# A nanobody against a helix and strand of a Dabb protein

Where a helix turns into a beta strand, a binder meets mixed chemistry. Greasy side chains lie beside charged ones and beside backbone groups that need hydrogen-bond partners, and covering the former risks cutting the latter off from water. That is the problem at this site on Dabb, a stress-responsive alpha-beta barrel domain protein from Euzebya.

Target sequence: MLTHIVLFDVDTPDNAEEVVRRLTEMAPKIDVVESLEVGRDVIGSDRSWQIGLIVKLADRDALDTYATHPEHVAVLEFIRAVVTRSAAVDFIS

Starting nanobody: QVQLQESGGGLVQAGGSLRLSCAASGTSSSLGVMGWYRQAPGKEREFVATIYRVGGTDYADSVKGRFTISRDNAKNTVYLQMNSLKPEDTAVYYCAVAGGLVLRSVSDVAYWGQGTQVTVSS

Modelled complex:
């Protein structure tokens, strides 16, 4: 099992809502996604990020399929236009 | 396919300045996360700076305060202003575009430029 985690900030709260909506709607269209959770931060502390994404995938091959999937690429193009910073981690468990 | 072409490298004395440019072609849309990496002789390629499409930036500790990354989204061009150059900054500098939303490790890079040599003499 590969866990793909992304934290990111975007330029406006309206765009944060749109990112969450697009990622939520994307998940069922990509067969290799075993689960996807996405949401906005509810704490708002100095160390908080605005958006958290967790994607569960079978392995590294599934991650590559996810990364290049047309539905993911379309959402990624929108996020690239609005993201102000991001971080990611990928781990096997 | 995105193609990246660096320019502005050269020989400079320590304490000097250079400005690198990287023009992207082969795409009709604005690129996302762009950045710069460098590779000194006998060393691994390392991260230098990243810039988000909306202007957020991050830097390697070794260049903070001396280097400034910027971009012109209309031209799909990214720049690196390098001030207070040291001999340790001598390297081939590579323009890079992320595959995803992060540009930090070399594995994050989807497209590399050809590289431009920067040589800082003491």
């Amino acid at each position: 099992m590969l866990t793909h985690i992304v934290l990111f900030d975007v330029d406006t709260p309206d765009n944060a809502e749109e990112v969450v909506r697009r990622l939520t709607e994307m998940a069922p269209k990509i067969d290799v996604v075993e689960s996807l959770e996405v949401g906005r931060d509810v704490i708002g502390s100095d160390r908080s990020w605005q958006i958290g994404l967790i994607v569960k995938l079978a392995d590294r091959d599934a991650l590559d399929t996810y990364a290049t999937h047309p539905e993911h690429v379309a959402v990624l193009e929108f996020i690239r236009a609005v993201v102000t910073r991001s971080a990611a981690v990928d781990f096997i468990s | 396919q995105v193609q990246l072409q660096e320019s502005g490298g050269g020989l400079v004395q320590a304490g000097g300045s250079l400005r690198l440019s990287c023009a992207a072609s082969g795409t009709s849309s604005s690129l996302g996360v762009m950045g710069w990496y460098r590779q000194a002789p006998g060393k691994e390629r390392e991260f230098v700076a990243t810039i988000y499409r909306v202007g957020g930036t991050d830097y390697a500790d070794s260049v903070k305060g001396r280097f400034t990354i910027s971009r012109d989204n209309a031209k799909n061009t990214v720049y690196l202003q390098m001030n207070s150059l040291k001999p340790e900054d001598t390297a081939v500098y590579y323009c890079a575009v992320a595959g995803g939303l992060v540009l930090r490790s070399v594995s994050d890079v989807a497209y590399w430029g050809q590289g431009t040599q920067v040589t800082v003499s003491s």

Structures and changes in binding are all predicted, and none is measured. Numbering runs sequentially along each chain, without an antibody scheme. Each mutant is built on and compared with the template, the best design up to that point.

Initially, the binder's CDR2 loop lies across target residues Arg80 to Ser86, while CDR3 touches both the helix, from Leu76 to Arg80, and the strand, at Ser86 and Ala87.

## Where helix meets strand

The predicted effect of V54A with L101I is strongly favorable. In CDR3, Leu101 packs against the target's Leu76, Ile79 and Arg80 and makes a backbone hydrogen bond to Ser86. Ile101 keeps these interactions and also packs against Phe8, Val83 and Ser86. In CDR2, Ala54 retains the valine's contact with target Val82 but gives up Thr84. The broader hydrophobic fit of isoleucine is a plausible cause, although the replacements are not tested separately. This mutant becomes the template.

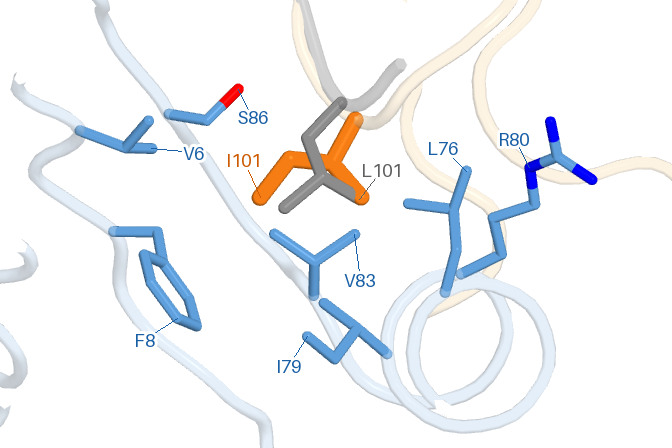
L101I among target Phe8, Leu76, Ile79, Val83 and Ser86, with the old side chain gray, the new one orange and target residues blue. Each close-up shows one of several predicted models, with close polar atoms joined by dashes; the text goes by what most predictions agree on, which may be fewer bonds.

Against that template, S30V with Y52F and G99Y is predicted to bind better. Phe52 loses the tyrosine's hydrogen bonds to target Ser86 but packs along the whole stretch from Val83 to Ser86. Tyr99 preserves the glycine's backbone hydrogen bond to target Arg80 and reaches Ala67, packing against it and bonding to its backbone. In CDR1, Val30 grazes Arg80, where serine had no steady contact. Ile101 stops packing on Ser86. The gain cannot be assigned to one replacement, and all three go forward.

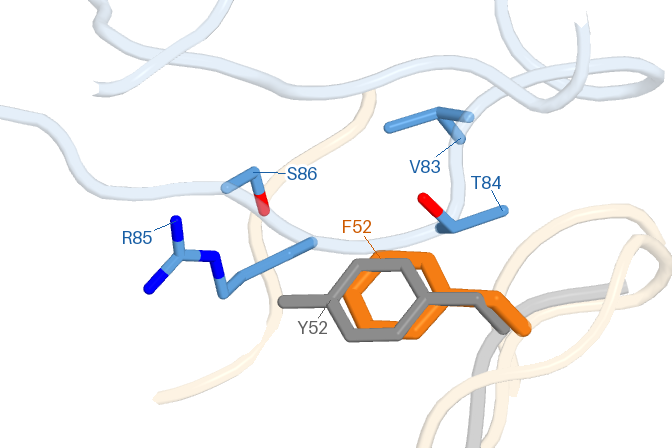
Y52F beside target Val83, Thr84, Arg85 and Ser86.

The mutant combining Y99R and G100V is expected to lose much of its affinity. Arg99 keeps the backbone bond to target Arg80 but abandons Ala67. Val100 packs on Leu76 and bonds through its backbone to Arg80, both of which glycine only brushed, while Ile101 trades its packing on Arg80 for Ser86. A positive charge near Arg80 may be costly, or the branched valine may strain the loop. The template stands.

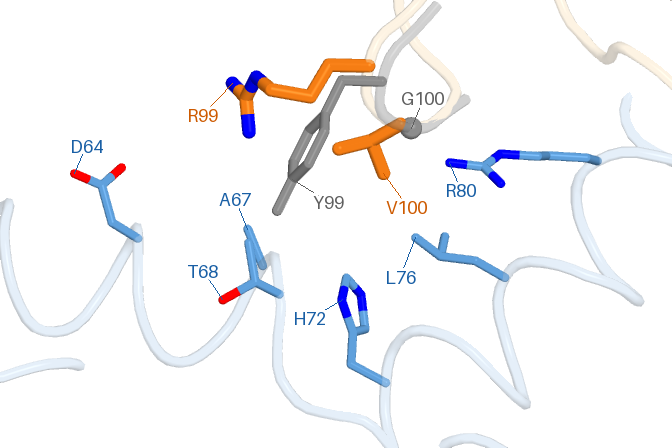
Y99R and G100V near target Ala67, Leu76 and Arg80.

Were the binder to take on F52L and Y99Q, the predicted result would be a large loss of binding. Both aromatic rings go, one from the target's Val83 to Ser86 stretch and one from Ala67. The mutant cannot be placed reliably on the target, so its contacts are unknown, but leucine may cover the strand less well than a flat ring.

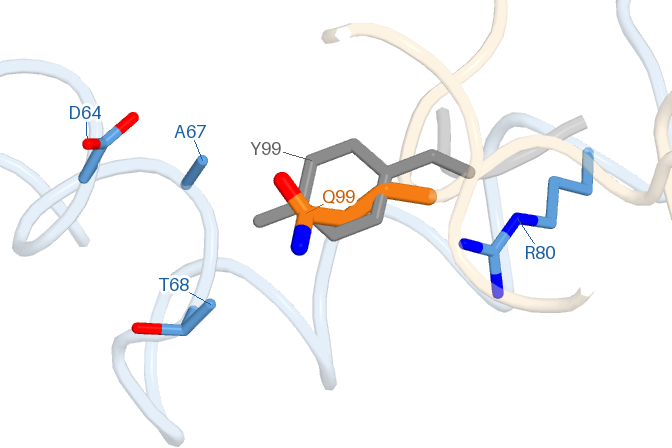
Y99Q near target Asp64, Ala67, Thr68 and Arg80.

## CDR1, CDR2 and the end of the helix

The computed effect of S29D with G55Y is strongly detrimental. The binder's Ser29 lies lightly against target Glu77 and Arg80, and Gly55 skims Val83 and Thr84. No dependable complex emerges. Aspartate could be repelled by Glu77, and tyrosine may be too bulky for the glycine's place.

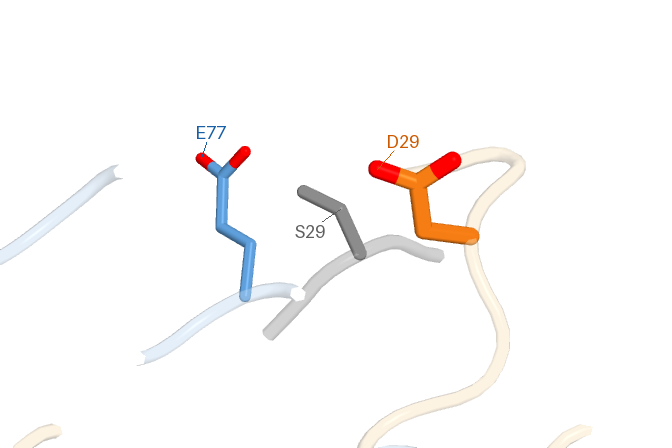
S29D beside target Glu77, laid onto the template's pose.

A54F with G100D is predicted to bind far worse than the template. A large ring replaces the methyl group resting on target Val82, and a carboxylate appears near Leu76 and Arg80. The binding geometry becomes uncertain, perhaps through crowding at Val82 or the cost of dehydrating aspartate beside leucine.

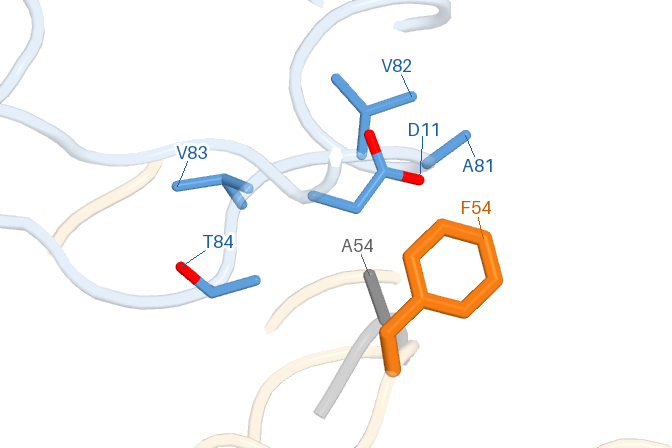
A54F near target Asp11, Ala81, Val82 and Thr84.

The mutant carrying S29R, F52T and V102Q suffers a steep fall in predicted affinity and has no well-defined position on the target. Arginine might pair with target Glu77, but it would also approach Arg80. Threonine offers much less surface to the strand than Phe52, and glutamine puts a polar group where Val102 packs on target Ser86 and Ala87. Any of these could contribute.

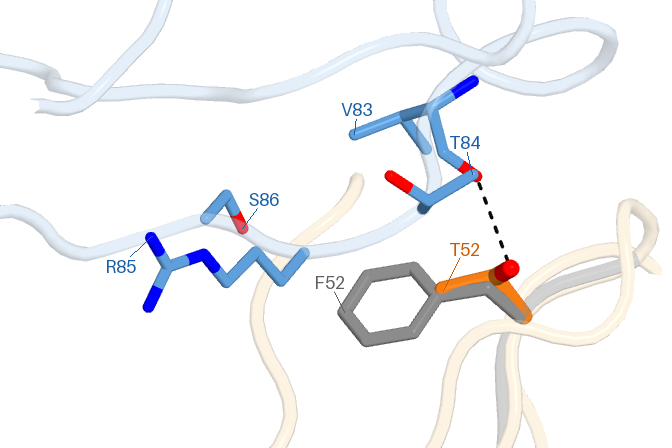
F52T beside target Val83, Thr84, Arg85 and Ser86.

With G32D and A54I, the binder would be expected to bind much more weakly. Its Gly32 only grazes target Arg80, and although aspartate could in principle form a salt bridge there, no trustworthy complex is found. The glycine may leave little room for a side chain, or isoleucine may be too large against target Val82.

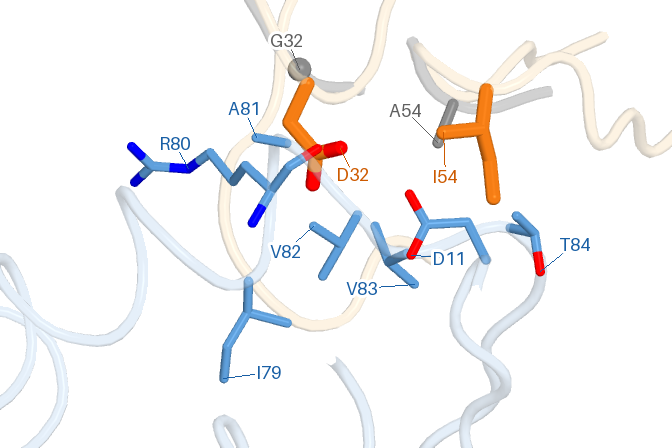
A54I and G32D near target Arg80, Ala81 and Val82, laid onto the template's pose.

## The strand and the hydrophobic patch beside it

The modelled effect of G56D with I101M is very unfavorable. In the template, Ile101 nestles among target Val6, Phe8, Ile79, Arg80 and Val83, and Gly56 just touches Thr84. The mutant's placement is unreliable. Methionine is hydrophobic but unbranched and flexible, so it may fit this patch less snugly, while aspartate adds charge and restricts the CDR2 backbone.

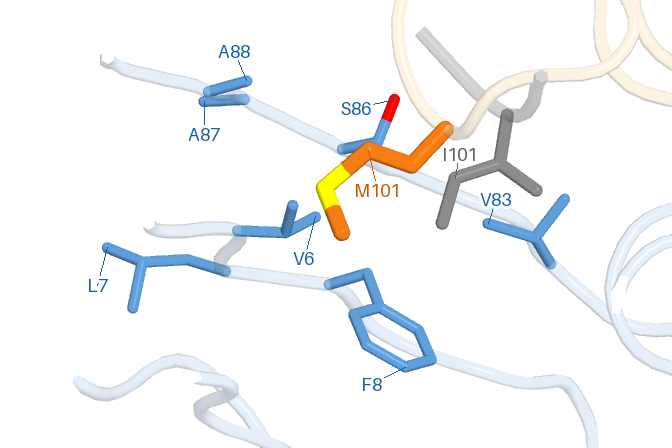
I101M near target Val6, Phe8, Val83 and Ser86, laid onto the template's pose.

V30L with F52W comes out far worse than the template in predicted binding. Leu30 brushes target Arg80 as valine does. Trp52 covers the same Val83 to Ser86 stretch as phenylalanine and adds a hydrogen bond to Ser86, on which Ile101 also packs again. These contacts do not explain the loss.

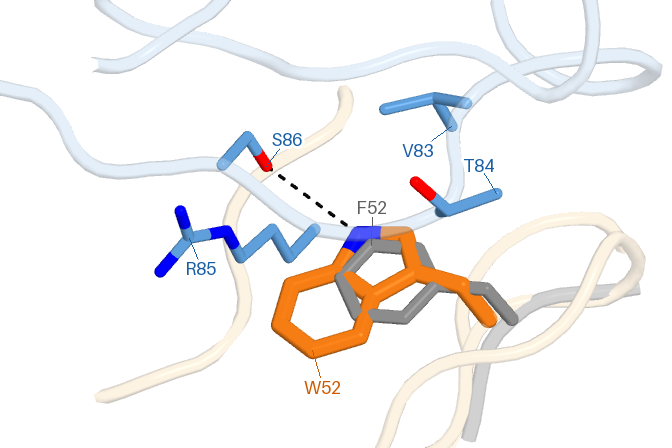
F52W against target Val83, Thr84, Arg85 and Ser86.

The F52H and G55Q mutant is predicted to lose affinity sharply. Histidine puts a smaller, more polar ring where phenylalanine lies along the target strand, and glutamine adds bulk near Val83 and Thr84. With no convincing complex to inspect, poorer packing and crowding are only possibilities.

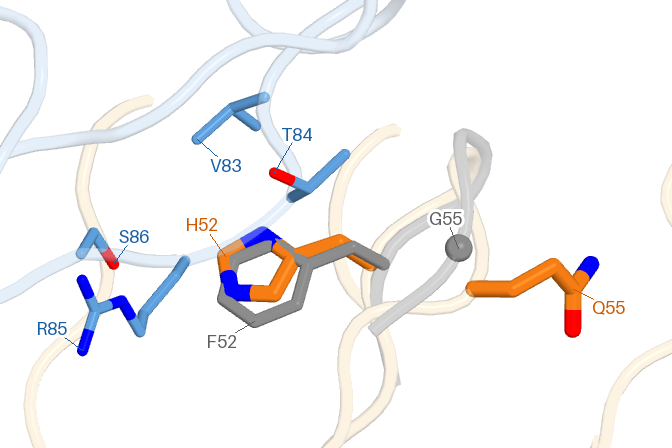
F52H and G55Q beside target Val83 to Ser86, laid onto the template's pose.

Adopting G32Q, F52L and G100S would bring a large predicted loss of binding. Leucine again replaces the ring on the strand, and side chains appear on two binder glycines close to target Arg80. The pose is unresolved. Both mutants containing F52L fare badly, which casts suspicion on it without isolating it.

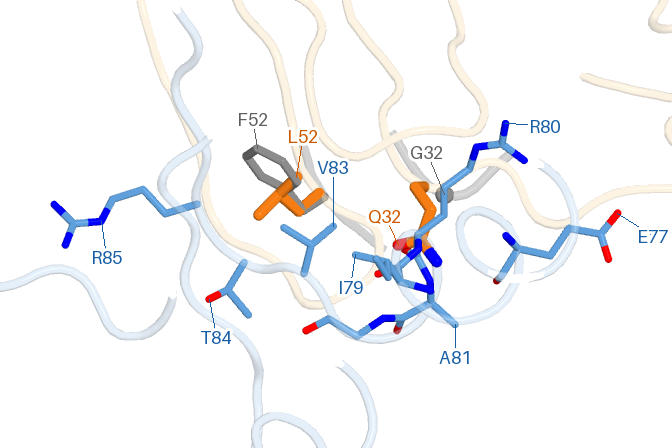
F52L and G32Q near target Arg80 to Arg85, laid onto the template's pose.

## The loops around target Arg80

The predicted effect of R53K with Y99A is favorable. The binder's Arg53, which initially packed on target Arg80 and Ala81, has no steady contact in this template, and lysine only grazes Arg80. Ala99 gives up the tyrosine's interactions with Ala67 but keeps the backbone bond to Arg80. The contacts offer no clear reason for the gain. They do show that Ala67 is dispensable here, so losing it is unlikely to be the whole explanation for the Arg99 and Gln99 mutants. This becomes the new template.

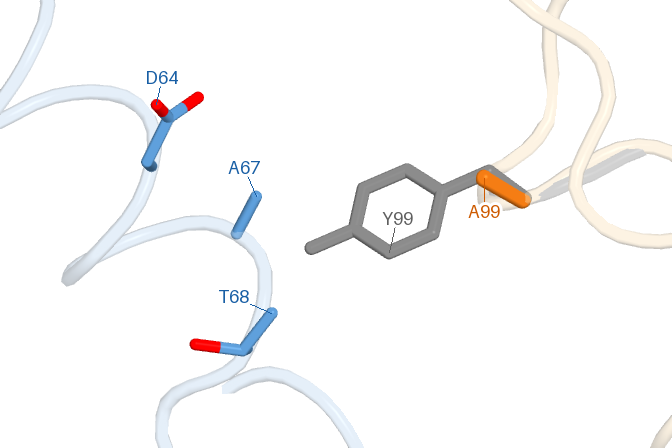
Y99A near target Asp64, Ala67 and Thr68.

Compared with it, G56D with I101F is computed to bind far worse, with no settled pose. A rigid ring may not fit where isoleucine meets target Val6, Phe8, Ile79 and Val83. However, G56D, near target Thr84, also accompanies I101M and could account for both losses.

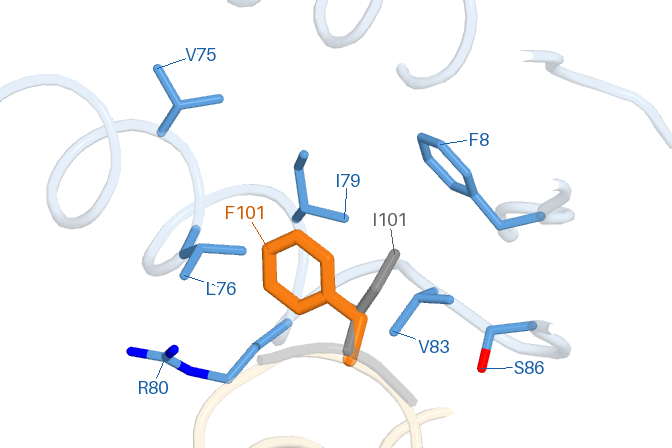
I101F among target Phe8, Leu76, Ile79 and Val83, laid onto the template's pose.

The F52Y and I101L mutant, which restores two starting residues, loses a great deal of predicted affinity. Tyr52 regains its hydrogen bonds to target Ser86 but no longer packs on it. Leu101 keeps the backbone bond and touches Leu76, Ile79 and Arg80, yet loses its packing on Val6, Phe8, Val83 and Ser86. This supports Phe52 and Ile101 as a pair and suggests that their packing is worth more than the hydroxyl's bonds.

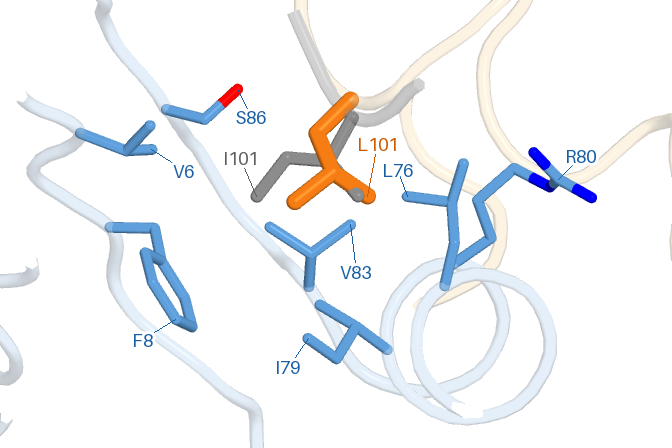
I101L among target Val6, Phe8, Leu76, Ile79, Val83 and Ser86.

Were K53Y, A54Y and G100M introduced, binding would be expected to weaken greatly. They put large side chains where the template touches target Leu76, Arg80 and Val82, and no reliable arrangement results. Crowding is plausible and would fit the other mutants that enlarge positions 54 or 100.

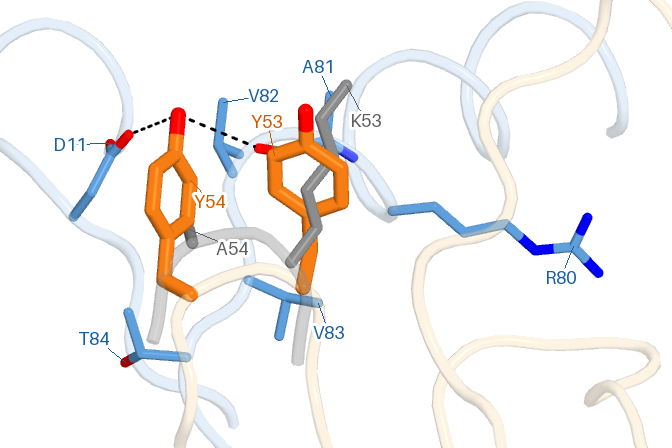
A54Y and K53Y near target Arg80, Ala81, Val82 and Thr84.

## What the target wants

The best design carries S30V, Y52F, R53K, V54A, G99A and L101I. It is predicted to bind far better than the starting nanobody, with a confidently modelled interface.

Final sequence: QVQLQESGGGLVQAGGSLRLSCAASGTSSVLGVMGWYRQAPGKEREFVATIFKAGGTDYADSVKGRFTISRDNAKNTVYLQMNSLKPEDTAVYYCAVAAGIVLRSVSDVAYWGQGTQVTVSS

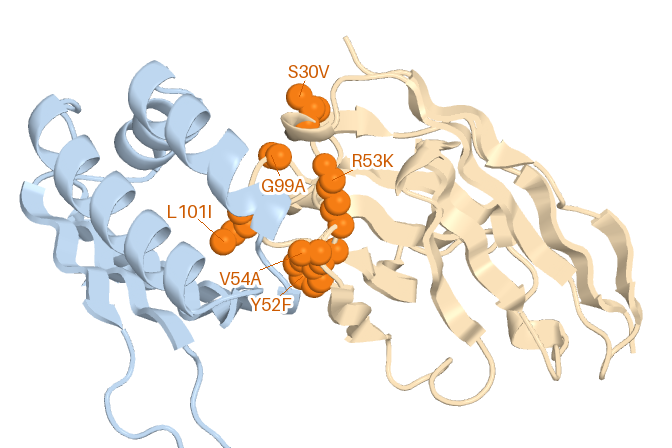
The whole final complex, with the target pale blue, the binder pale orange and side chains that differ from the start as orange spheres.

The predictions favor a compact, branched hydrophobe at binder position 101, where isoleucine reaches target Val6, Phe8, Ile79 and Val83 while its backbone bonds to Ser86. Along the strand, they favor phenylalanine at binder position 52, with Val102 packing on target Ser86 and Ala87. A small Ala54 suits target Val82. Target Arg80 is held by backbone hydrogen bonds from binder Ser29 and Ala99, with Ser29 also resting on Glu77, and alanine is enough at 99.

The predictions disfavor bulk at binder position 54, added charge at 29, substitutes for Phe52 and Ile101, and side chains on glycines 32, 55, 56 and 100. Every mutant changes several residues, so these warnings rest on combinations. Overall, close nonpolar packing and backbone hydrogen bonds appear to serve this site better than extra side-chain hydrogen bonds.